# Side-chain preferences of a minibinder against an Mth938-like protein

The target was an Mth938-like domain-containing protein from Pseudomonadota, possibly represented here by a single domain. Its binding site combined helix, strand and loop, with exposed hydrophobic side chains among polar and acidic ones. None of the binders was made or assayed, and all structures and outcomes are computational predictions.

Target sequence: MKFSEEGKNTEQRIQAYGEDWVRINNQQLNQACIVSHNQLLTDWKVTHFSQLEPVQLKTLLDCDADVFIIGTGKKQQLPSPTIHRALIEQGKGFEIMTTAAACRTYNVLLGEGRKVACALFFDTGLVA

Starting binder, 63 residues in three helices: MSRDERSLRFWYRQLRREYEAHKEEGDARAAVLELFRNMKSIYKDDPRLRRLIERAMERFLNQ

A model of the two together, with the target as the first chain:
Amino acid sequence: MKFSEEGKNTEQRIQAYGEDWVRINNQQLNQACIVSHNQLLTDWKVTHFSQLEPVQLKTLLDCDADVFIIGTGKKQQLPSPTIHRALIEQGKGFEIMTTAAACRTYNVLLGEGRKVACALFFDTGLVA
Amino acid sequence: MSRDERSLRFWYRQLRREYEAHKEEGDARAAVLELFRNMKSIYKDDPRLRRLIERAMERFLNQ
């Protein structure tokens, strides 16, 4: 009889990324998603960072993580006052950057054994 | 760390990231100034946040 191996061997590492796509867990994605060490959410009901409201942000903040990263797309974008306040008030570390930088930062923190959750946005999600 | 200190650190990091993103292209100073102006415009109705953004810029310029 053989026991199952532990789930840590299946960490959700970002395998590759480009200008408007990412590959996670052998899936190529080009729509907004949340990745953390133990899950990948692809049915997140927000398309672009500029449309993020507190209700969608809560999905990220509810992840089992000590540090949150938001990739805003090809260019760095500023949060609304409401989103900034929510991020400050939740008390854990957070960073906002381009999606390419977010992918690199996420992989670094994941490799250090940190509990990190990352929201990734893309400029179009789909080719317009 | 207080909410103000976390907010100041956040704004400072945004300015630093903008600088790093443009330093190889030779226009990093202009890009940071544009970002700073955008920050003040977006948050113009919150004097406390505007003051924190200005302090973050002062800190950035002093490094």

The binder's first helix lay across target Q76, P79, H84, I88 and the strand from F94 to M97, while its second covered the stretch from L78 to P81. Below, all mutations and all positions up to 63 belong to the binder, and higher numbers to the target. Each design was derived from, and compared with, the best design so far.

## 1. M39N

M39, in the second helix, rested against target L78. According to the model, M39N probably impaired recognition of the target, and it was not kept. Asparagine still reached L78, and binder W11 and Q14 gained contact with it, but I42 lost its own. A short polar amide was presumably a poorer partner for leucine than methionine.

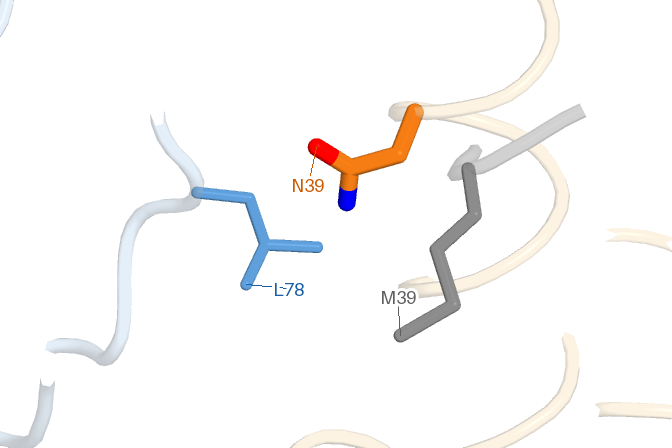
M39N beside target L78, with the old side chain gray, the new one orange and the target blue. These views use one predicted model apiece and draw its polar contacts as dashes; the text goes by what most predictions agree on, which may be fewer bonds.

## 2. N38E

The neighboring N38 only grazed target L78. The binding prediction for N38E was a gain, and this became the best design so far. Glutamate settled against L78, probably because its additional methylene group extended far enough to meet the leucine while the charge remained solvated.

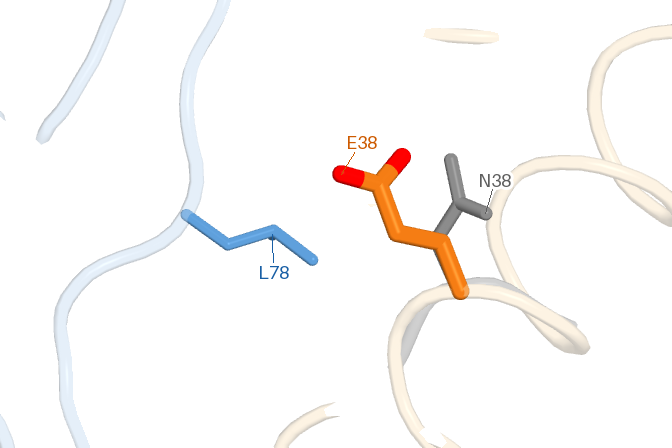
N38E beside target L78.

## 3. R3M/R13I/L35I

In the first helix, R3 touched target I88 and R13 formed a salt bridge with E95; L35, in the second, contacted L78. The variant was predicted to bind far more weakly and was discarded. No reliable complex emerged. Loss of the salt bridge or β-branching beside L78 could have contributed, but the effects were inseparable.

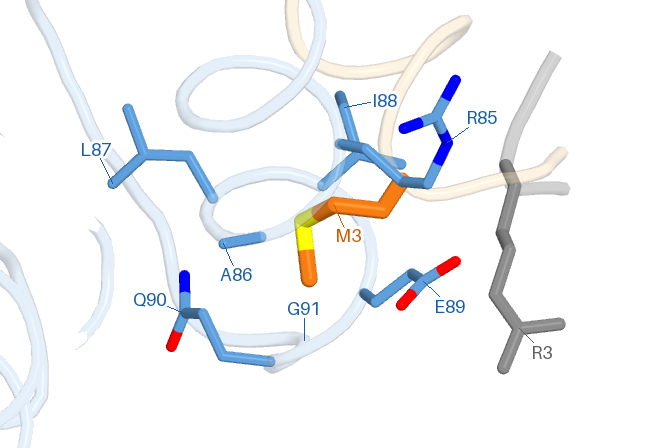
R3M, superimposed on the earlier pose, near target I88 and E89.

## 4. R17Q

R17, in the first helix, paired with target E95 and lay against M97. R17Q was predicted to leave the binder holding the target about as tightly, and arginine was retained. Glutamine gave up both interactions but hydrogen-bonded to the backbone of I96. That bond may have compensated, particularly with R13 still available to E95.

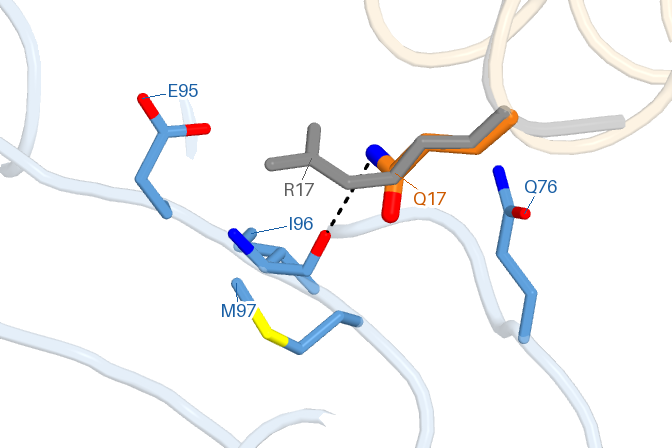
R17Q with target Q76, E95, I96 and M97.

## 5. F10W/Y12L/Y43M

F10 sat among target P79, H84, F94 and I96, whereas Y12 had no persistent contact. Y43, in the second helix, hydrogen-bonded to the P79 backbone and touched S80 and P81. The model indicated severely impaired recognition, and the mutations were dropped. The binder could not be placed with confidence. Methionine lacks the tyrosine hydroxyl, one possible cause among the three changes.

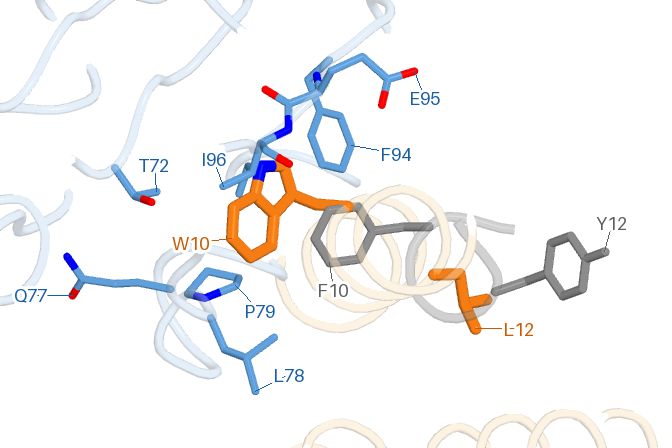
F10W/Y12L, superimposed on the earlier pose, near target P79, F94 and I96.

## 6. D46W

D46 occupied the loop after the second helix and made no steady contact with the target. The predicted effect of D46W was a large loss, so aspartate stayed. No credible binding mode was found, which the earlier contacts did not explain. Tryptophan may have disturbed the loop or crowded the nearby target helix.

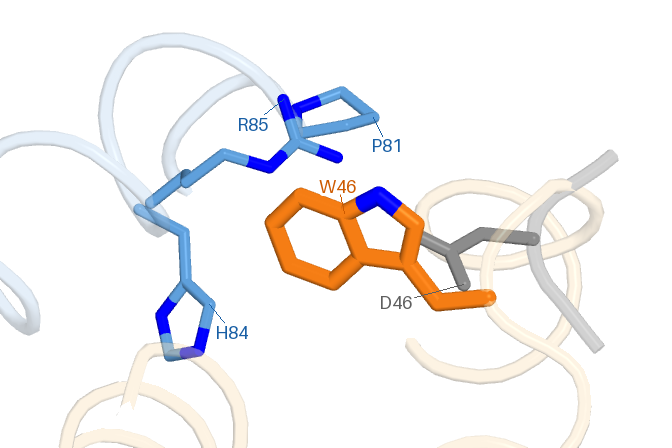
D46W, superimposed on the earlier pose, near target P81, H84 and R85.

## 7. R3K/F10Y/R13L

These mutations altered R3 beside target I88, F10 in the hydrophobic patch around F94, and R13 opposite E95. The resulting binder was a far weaker candidate in the model and was set aside. Its placement was uncertain. Burial of a hydroxyl at position 10 and loss of charge at position 13 were both plausible penalties.

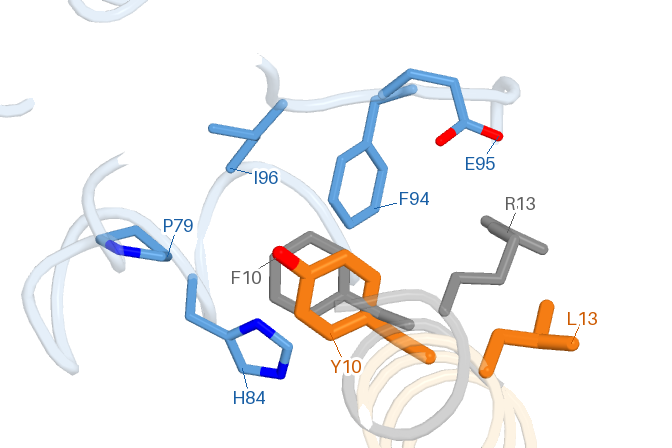
F10Y/R13L with target P79, H84, F94, E95 and I96.

## 8. R6E/L35S/E38K

R6, in the first helix, hydrogen-bonded to the backbone of target I88, while L35 and E38 flanked L78. This combination was expected to bind much less tightly and was not adopted. It yielded no dependable pose. Glutamate cannot donate a hydrogen bond to a backbone carbonyl, and serine offers leucine little surface, although neither change was examined alone.

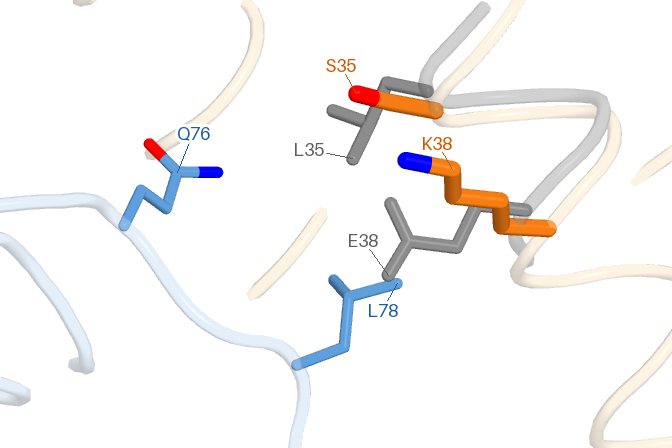
L35S/E38K, superimposed on the earlier pose, near target Q76 and L78.

## 9. R3E/F10A/E54R

R3 contacted target I88 and F10 filled the patch between P79 and I96; E54, in the third helix, had no stable target contact. Computed recognition deteriorated sharply, leaving the best design so far unchanged. The complex was poorly defined. Removal of the central aromatic ring seemed the likeliest cause, though it was not isolated.

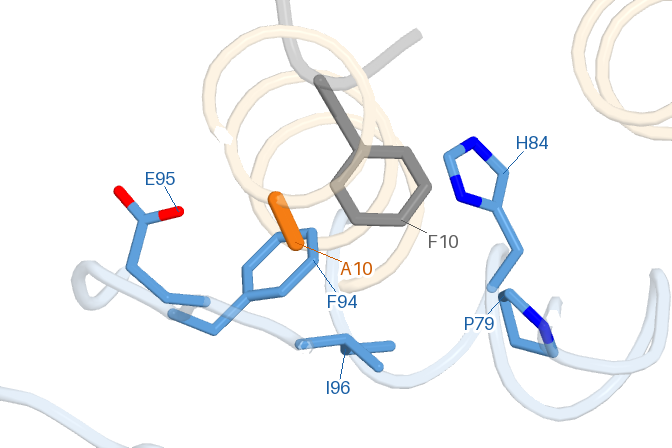
F10A, superimposed on the earlier pose, with target P79, H84, F94 and I96.

## 10. R3D/V32A/E58R

R3 lay against target I88, whereas V32 in the second helix and E58 in the third made no lasting target contacts. Predicted binding improved, and all three mutations were carried forward. Aspartate still touched I88, so that contact did not require arginine. Binder R6 gained contact with G91, and Q14 with L78. These adjustments may have helped, but could not be assigned to one mutation.

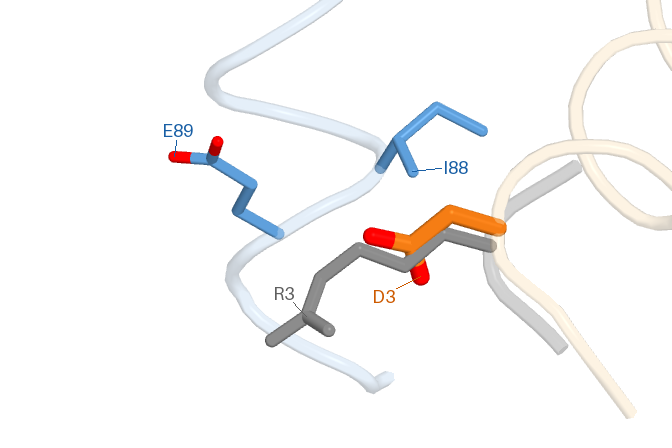
R3D beside target I88 and E89.

## 11. R6K/F10W/R55E

R6 now hydrogen-bonded to the backbones of target I88 and K92 and touched G91. F10 occupied its hydrophobic patch, and R55, in the third helix, had no steady partner on the target. The model rated this binder weaker, and it was rejected.

Tryptophan preserved the phenylalanine's contacts, but lysine kept only the packing against I88. Binder Q14 also lost its hydrogen bonds to Q76 and I96, and D3 approached the like-charged E89. The diminished polar network probably outweighed a new hydrogen bond from W11 to H84.

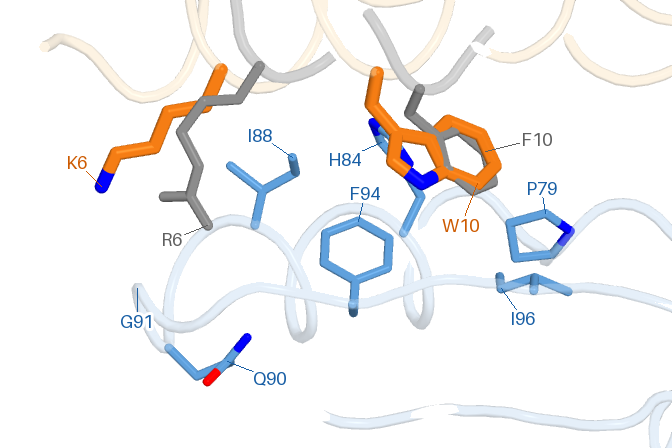
R6K/F10W with target P79, H84, I88, G91, F94 and I96.

## 12. D3V/Q14N/E18Y

Along the first helix, D3 touched target I88 and E18 just brushed Q76. Q14 hydrogen-bonded to Q76 and the I96 backbone and contacted L78. The variant was computed to bind far less tightly and was abandoned. The model settled on no trustworthy arrangement. Asparagine may have been too short to link these target segments, although the other mutations could also have mattered.

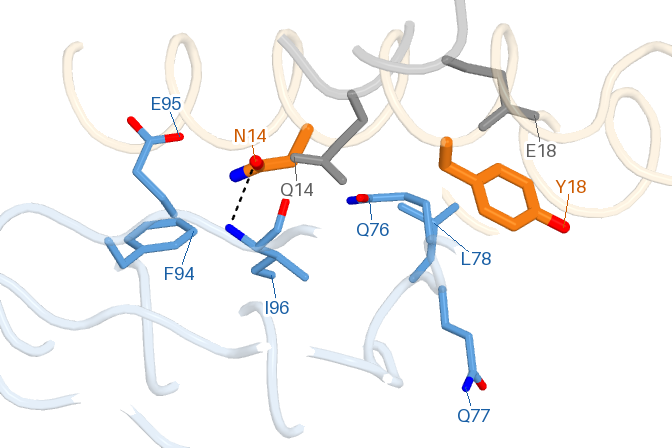
Q14N/E18Y with target Q76, L78 and I96.

## 13. R6K/Q14E/E25S

R6 engaged the target backbone at I88 and K92, and Q14 did so at I96; E25, late in the first helix, had no consistent contact. Recognition was predicted to suffer greatly, and none of the mutations was retained. No convincing complex formed. Replacing guanidinium with an amine and an amide with a carboxylate may have removed hydrogen-bond donors at both sites.

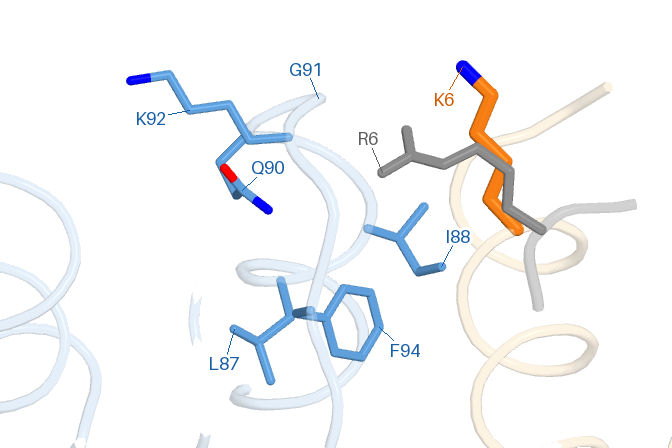
R6K, superimposed on the earlier pose, near target I88, G91 and K92.

## 14. E18D/Y43P/L49I

E18 marginally contacted target Q76, Y43 engaged P79 through P81, and L49, in the third helix, leaned on H84. The prediction was a large loss of binding, and the variant was discarded. Its orientation remained unresolved. Proline, which removes the tyrosine's ring and hydroxyl and can distort a helix, was the most likely contributor.

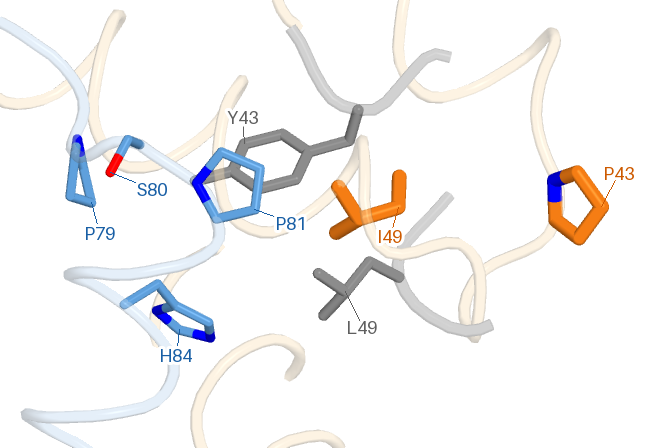
Y43P/L49I, superimposed on the earlier pose, with target P79, S80, P81 and H84.

## 15. F10W/W11F/E24G

F10 contacted target P79, H84, F94 and I96, and the adjacent W11 touched P79 and H84. E24, late in the first helix, had no stable contact. This binder was modelled as stronger and became the best design so far.

W10 additionally reached L78, while F11 retained only H84. Binder R17 gained a hydrogen bond to the I96 backbone and L49 met P81, although R6 and Q14 each lost a hydrogen bond. The smaller ring at position 11 may have made room for tryptophan, unlike in designs 5 and 11, but other mutations confounded the comparison.

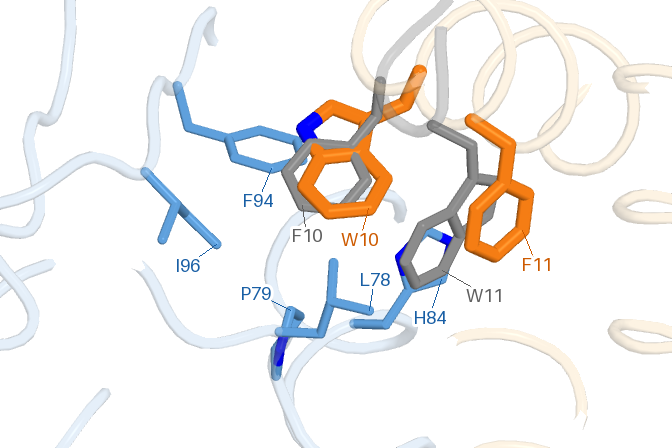
F10W/W11F with target L78, P79, H84, F94 and I96.

## 16. D3E/W10F/D27N

D3 touched target I88 and E89, uncomfortably near the latter's negative charge. W10 spanned the hydrophobic patch, and D27, in the second helix, had no persistent contact. The variant was predicted to bind more tightly, and all three mutations were kept.

The restored F10 retained every contact of tryptophan, including L78, suggesting that the larger ring was unnecessary. E3 stayed against I88 without the close approach to E89. Binder R6 regained its bond to the I88 backbone and Q14 bonded to Q76. Together these changes may have offset the loss of the R17–I96, D46–R85 and L49–P81 interactions between binder and target.

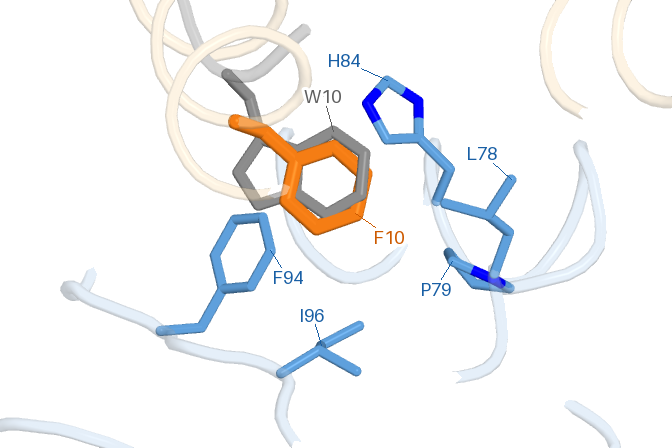
W10F with target L78, P79, H84, F94 and I96.

## 17. R13H/R17L/L49N

R13 and R17 both formed salt bridges with target E95, R17 also touched M97, and L49 rested on H84. In the model, the mutations impaired recognition, and they were not kept. H13 offered E95 only a hydrogen bond, L17 and N49 scarcely reached the target, and F10 lost L78. Given the neutral result of R17Q, losing both positive charges may have mattered more than losing one.

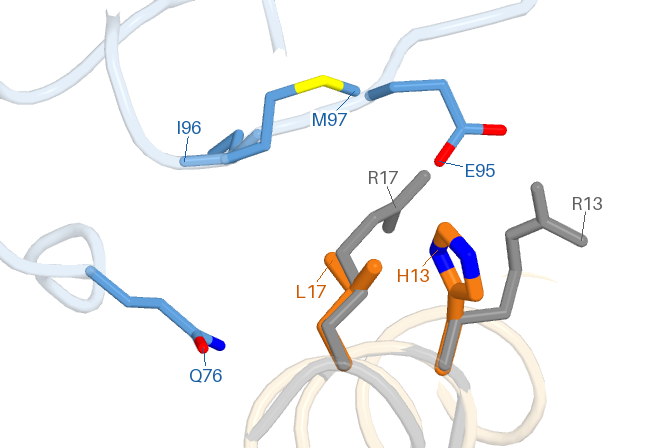
R13H/R17L with target Q76, E95, I96 and M97.

## 18. F11S

F11, in the first helix, lay against target H84. The predicted result of F11S was a large loss, and phenylalanine was retained. The model gave no reliable bound structure. Because tryptophan and phenylalanine had both been accommodated, this single mutation suggested a need for a bulky ring, to cover H84 or to support the binder's own fold.

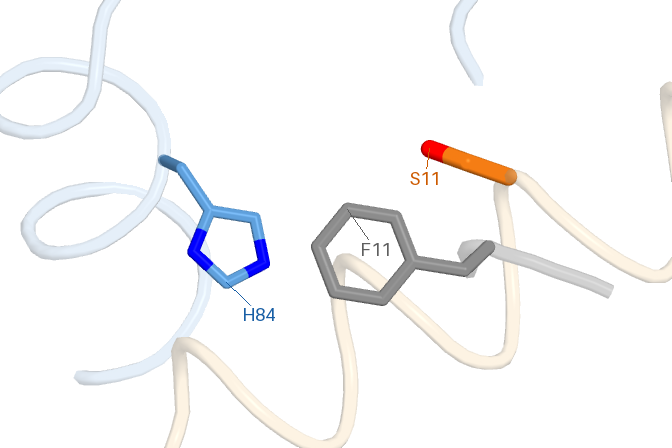
F11S, superimposed on the earlier pose, beside target H84.

## Preferences of the target

Design 16 was the best overall, with a confidently modelled interface and far better predicted binding than the starting binder. Its net changes were R3E/W11F/E24G/D27N/V32A/N38E/E58R, of which only N38E was assessed alone.

Final sequence: MSEDERSLRFFYRQLRREYEAHKGEGNARAAALELFREMKSIYKDDPRLRRLIERAMRRFLNQ

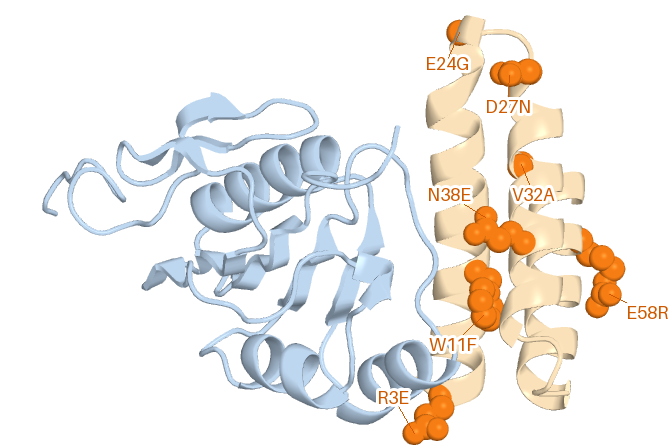
The final complex, with the target pale blue, the binder pale orange and side chains differing from the start shown as orange spheres.

The predictions favored an aromatic center: phenylalanine, or in one context tryptophan, at binder position 10 against target P79, F94 and I96, and another ring at position 11 against H84. Target L78 was best enclosed by long or hydrophobic side chains, namely L35, E38, M39 and I42. Binder Y43 engaged P79 and P81, and L49 added cover over H84.

Around this center, the favored designs kept R6 for the target backbone at I88 and K92, Q14 for Q76 and the I96 backbone, and R13 for E95. Position 17 accepted arginine or glutamine, and position 3 accommodated glutamate against I88.

The clearest changes to avoid, each computed singly, were serine at position 11, asparagine at 39 and tryptophan at loop position 46. Combined mutations argued more tentatively against shrinking F10, removing both positive charges opposite E95, or replacing R6, Q14 or Y43, even with similar residues.